Reshaping an antibody against a viral DUF5824 protein

A lone tryptophan sat amid the lysines and arginines of the target, a viral DUF5824 domain-containing protein. The binder was an antibody Fv, numbered here sequentially along each chain. All structures and changes in binding were predicted by computation, not measured.

Target: MAVRRKPLSAKTLATLRAKAKKSKLFNLADLKASFRRGQGAFLSAGSRPRIPMNAWAMARVNKLIKRGRSGTFDKDIIRRASKRKRK

Starting design and initial lead: VH: EVQLQQSGPGLVKPSQTLSLTCAISGDSGDDGYIAWNWIRQSPSRGLEWLGRTDFSDFRFNDYAVSVKSRITINPDTSKNQFSLQLNSVTPEDTAVYYCARVYHDPTNPSSSDALDVWGQGTMVTVSS VL: QAVVTQPASVSGSPGQSITISCTGTSSDIGNFKYVSWYQQHPGKAPKLIIYEVSKRPSGISYRFSGSKSGNTASLTISGLQAEDEANYYCSSFAGDQSFGGGTKVTVL

The first step was heavy-chain Y33L/D105R. Y33 had rested against target I51, and D105 had formed a salt bridge with target K63. On evaluation, the pair was predicted to hurt binding greatly. L33 added target A55 and A59, but R105 lost the salt bridge, and its positive charge may have suited this basic surface poorly.

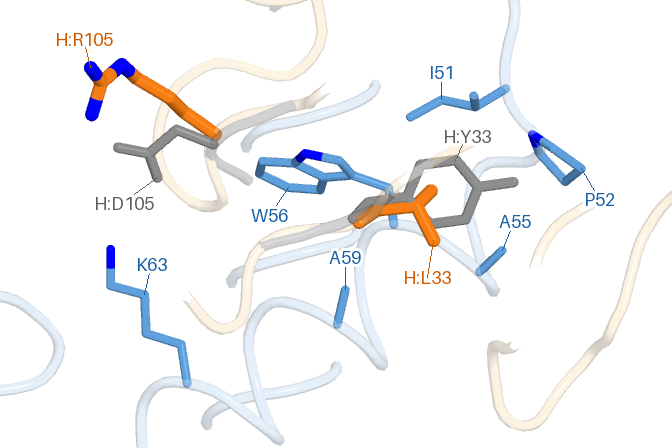
Heavy-chain Y33L/D105R near target I51, W56 and K63, with old side chains gray, new ones orange and target residues blue. In every panel, a dashed line is a polar contact in that particular model; the text counts only contacts that most of the models share.

In heavy-chain D30Q/P106G, D30 had grazed target K66, while P106 had lain against target A59, R60 and K63. The model indicated severely impaired binding. Q30 made no lasting contact and G106 only skimmed the helix, suggesting that proline's ring supplied useful surface and stiffness.

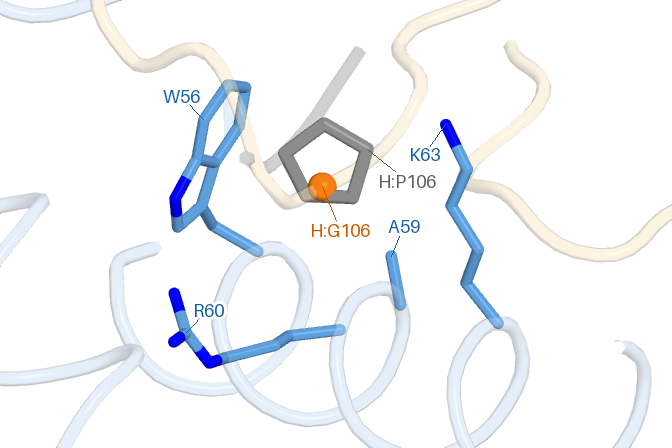
Heavy-chain P106G beside target A59, R60 and K63.

Next came heavy-chain D57I/P109L. D57 had touched target T15 and paired with target K19; P109 had met target A45. Improved binding was predicted, and this became the current lead. I57 contacted target K11 and T15, while L109 spread across target A41, A45, R48 and W56. Broader nonpolar contact probably outweighed the lost charge pairing.

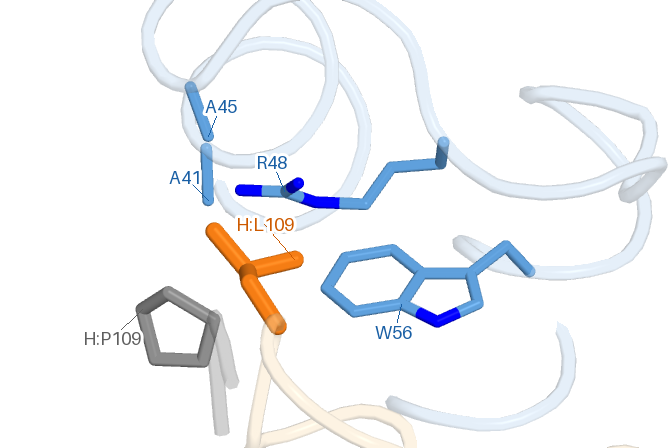
Heavy-chain P109L among target A41, A45, R48 and W56.

Heavy-chain T107S was combined with light-chain K33R. T107 had leaned on target F73, and K33 had lacked a regular partner. The computed verdict was reduced binding. S107 kept that contact and hydrogen-bonded to target K63, while R33 brushed target S47, so the new contacts did not explain the decline.

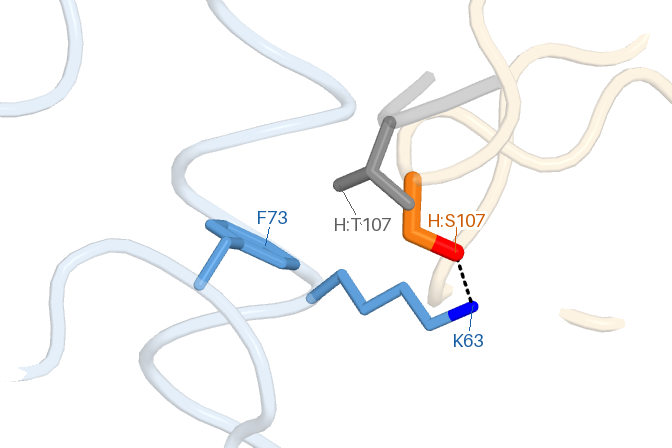
Heavy-chain T107S with target K63 and F73.

Heavy-chain D30L/F58T replaced an aspartate by then paired with target K66 and a ring lying against target F35, N54, A55 and M58. The mutations left a much weaker predicted binder. The variant could not be placed reliably on the target; losing either the ring or the charge could have been responsible.

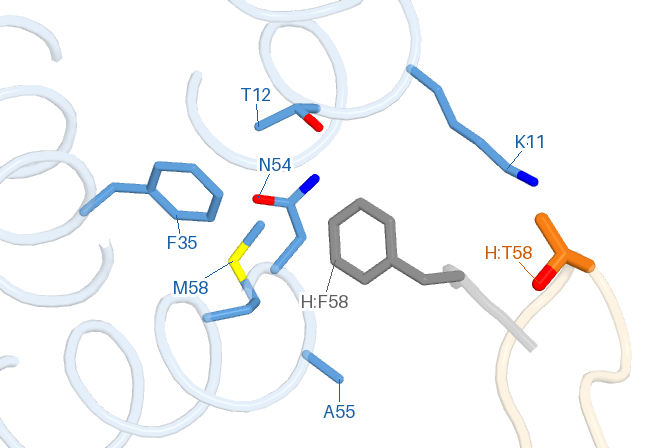
Heavy-chain F58T, overlaid on the earlier pose, near target F35, N54, A55 and M58.

Heavy-chain F58Y/D113T altered the same ring and an aspartate that had grazed target P49. Judged against the current lead, the modelled hold was firmer, and both mutations were kept. Y58 stayed against target N54 and A55 and hydrogen-bonded to target T12, while T113 had no stable contact. The added hydroxyl was a plausible cause, though it was not tested alone.

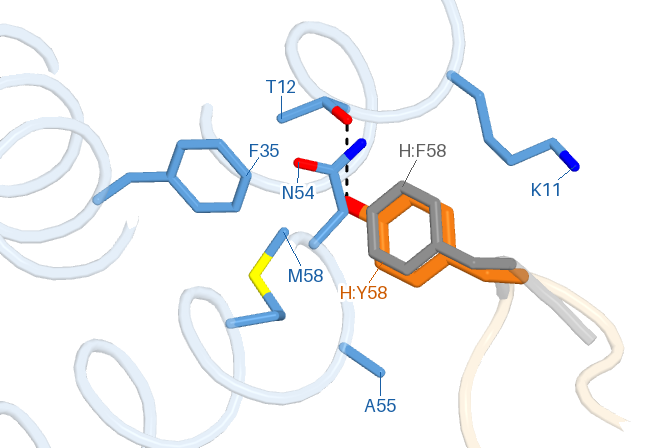
Heavy-chain F58Y with target T12, N54 and A55.

The next step joined heavy-chain A35L with light-chain G95D. A35 had made no consistent contact, and G95 had brushed target R50. Evaluation predicted that the pair helped binding, and it was carried forward. L35 just reached target I51, D95 skimmed target P49 and R50, and heavy-chain Y33 gained target W56. Snugger packing or an acid near the arginine might have contributed.

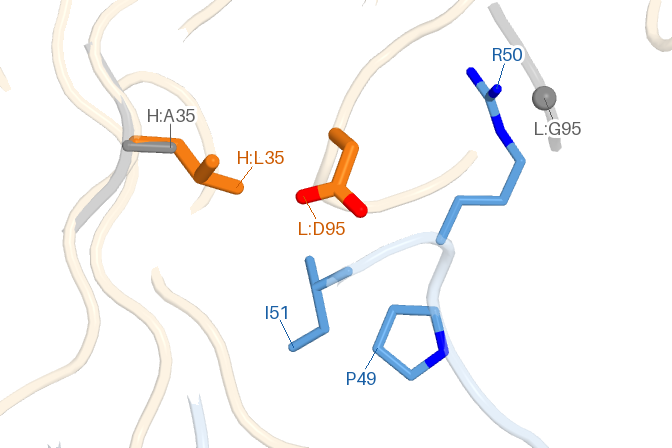
Light-chain G95D and heavy-chain A35L near target P49, R50 and I51, with the old binder overlaid on the new pose.

In heavy-chain S56Y/L109M, S56 had touched target A55, and L109 had nestled among target F42, R48, P49 and W56. The model reported greatly impaired binding. Y56 added target A59, but M109 traded leucine's partners for target A41 and A45. That exchange, or tyrosine's bulk, may have spoiled the fit.

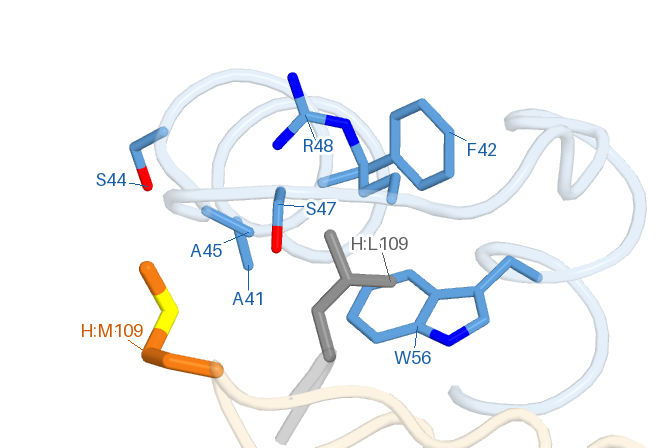
Heavy-chain L109M among target A41, F42, A45, R48 and W56.

Heavy-chain Y33R/Y58D followed. Y33 had covered target I51, P52, A55, W56 and A59, while Y58 had engaged target T12, N54 and A55. On this target, the prediction was a large impairment. No dependable arrangement emerged, perhaps because charged groups were poor substitutes for two well-packed rings.

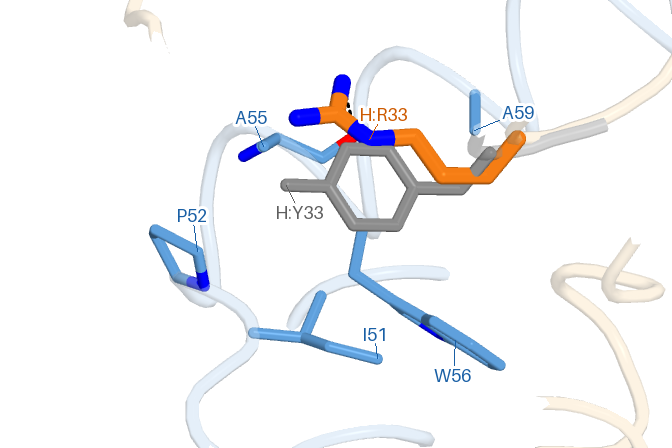
Heavy-chain Y33R beside target I51, A55 and W56.

Heavy-chain Y58F/L109P restored two starting residues. Y58 had hydrogen-bonded to target T12, and L109 had contacted target F42, R48, P49 and W56. The predicted verdict was reduced binding. F58 lost the hydrogen bond, and P109 gave up target R48 and P49 while gaining target A45. Either loss could have mattered.

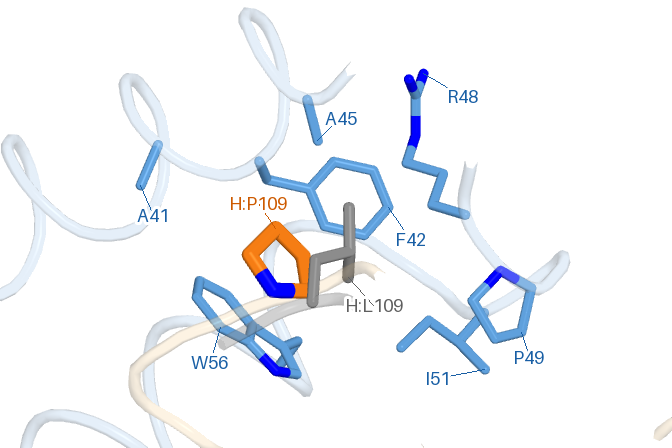
Heavy-chain L109P with target F42, R48, P49 and W56.

In heavy-chain G29Q/R52V, G29 had skimmed target K66, and R52 had hydrogen-bonded to the backbone of target R50, close to its like charge. The step left an about equally good predicted binder and was not kept. Neither new residue held a contact. Relief from repulsion may have offset the lost bond.

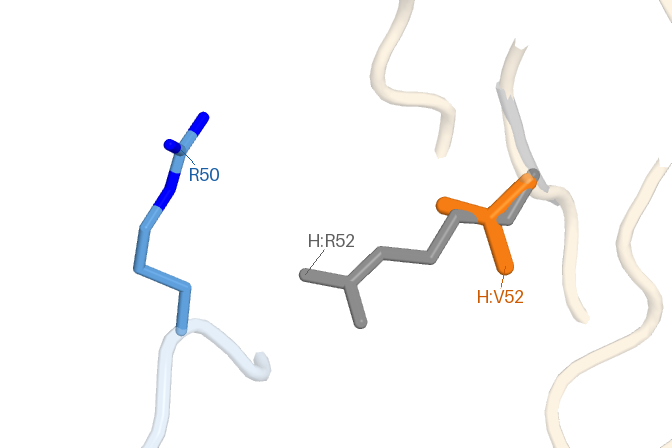
Heavy-chain R52V beside target R50.

Heavy-chain Y58T/P106V changed the tyrosine at target T12, N54 and A55 and the proline at target A59, R60 and K63. Compared with the current lead, the computed grip was far looser. V106 retained proline's partners and added target W56, whereas T58 disengaged. This pointed toward the missing ring, although valine might also have altered the loop.

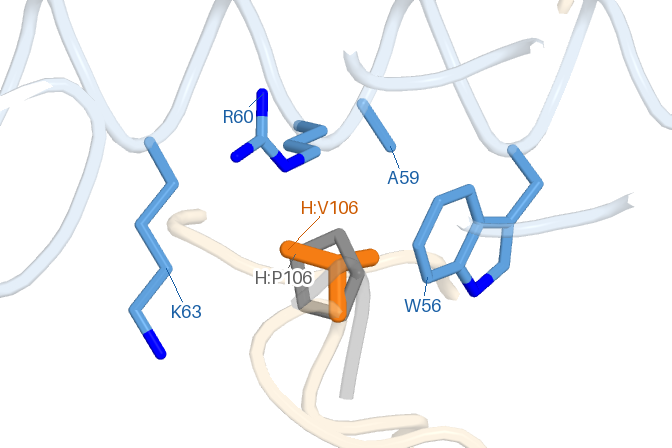
Heavy-chain P106V against target W56, A59, R60 and K63.

Heavy-chain Y58V/P106R replaced the same two residues, with the same prior contacts. When binding was evaluated, the pair was predicted to hurt it badly. The model found no trustworthy placement. Valine lacked the ring and hydroxyl, and arginine was plausibly repelled by target R60 and K63.

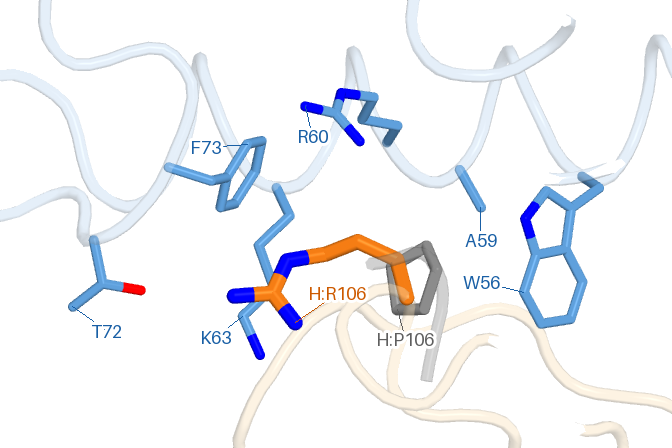
Heavy-chain P106R near target R60, K63 and F73.

In heavy-chain I57D/Y58F, I57 had lain along target K11 and T15, and Y58 had bonded to target T12. Model output showed sharply impaired binding. D57 kept a backbone hydrogen bond to target K11 but lost the packing, and F58 lost its hydrogen bond. Since Y58F had cost less alongside L109P, isoleucine probably mattered here.

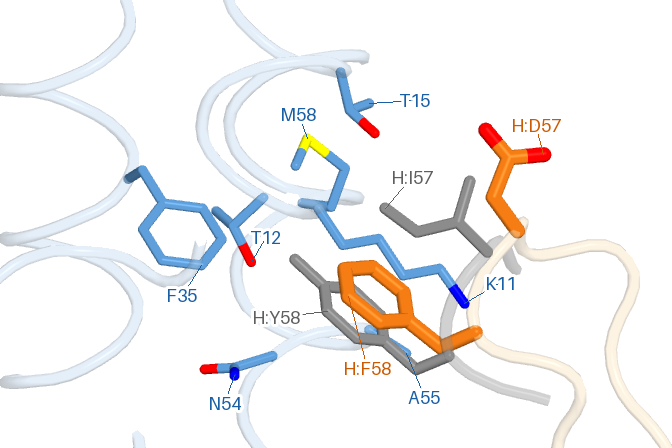
Heavy-chain I57D/Y58F with target K11, T12, T15 and N54.

Heavy-chain H104I came with light-chain Q97D. H104 had rested on target P49 and I51, while Q97 had no settled partner. The prediction was roughly a wash, and the current lead stayed. I104 kept both contacts and D97 found none, suggesting that heavy-chain position 104 needed bulk more than histidine's particular chemistry.

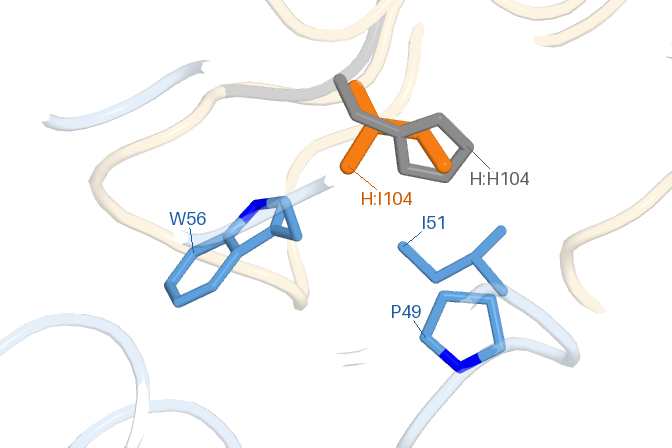
Heavy-chain H104I beside target P49, I51 and W56.

The best design carried heavy-chain A35L/D57I/F58Y/P109L/D113T and light-chain G95D. It was predicted to bind far better than the start, with a confidently modelled interface.

Final design: VH: EVQLQQSGPGLVKPSQTLSLTCAISGDSGDDGYILWNWIRQSPSRGLEWLGRTDFSIYRFNDYAVSVKSRITINPDTSKNQFSLQLNSVTPEDTAVYYCARVYHDPTNLSSSTALDVWGQGTMVTVSS VL: QAVVTQPASVSGSPGQSITISCTGTSSDIGNFKYVSWYQQHPGKAPKLIIYEVSKRPSGISYRFSGSKSGNTASLTISGLQAEDEANYYCSSFADDQSFGGGTKVTVL

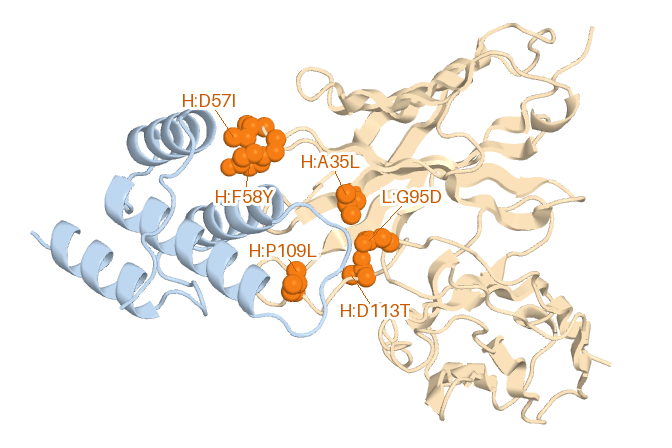
The whole final complex, with the target pale blue, the binder pale orange and mutated side chains as orange spheres.

Although the target was strongly basic, the predictions favored an aromatic and nonpolar core on the heavy chain: Y33 over target I51 and W56, I57 along target K11 and T15, Y58 bonding to target T12, P106 against target A59 and R60, and L109 beside target F42 and W56. Acids suited the edges, with heavy-chain D31 at target R67, and heavy-chain D62 and light-chain D95 near target R50.

On the heavy chain, the predictions tolerated valine at 52 and isoleucine at 104. They disfavored variants that removed the rings at 33, 58 or 106, replaced I57 or L109, or put arginine at 105 or 106, facing the basic helix. Because every mutation came paired, these single-position preferences remained inferences.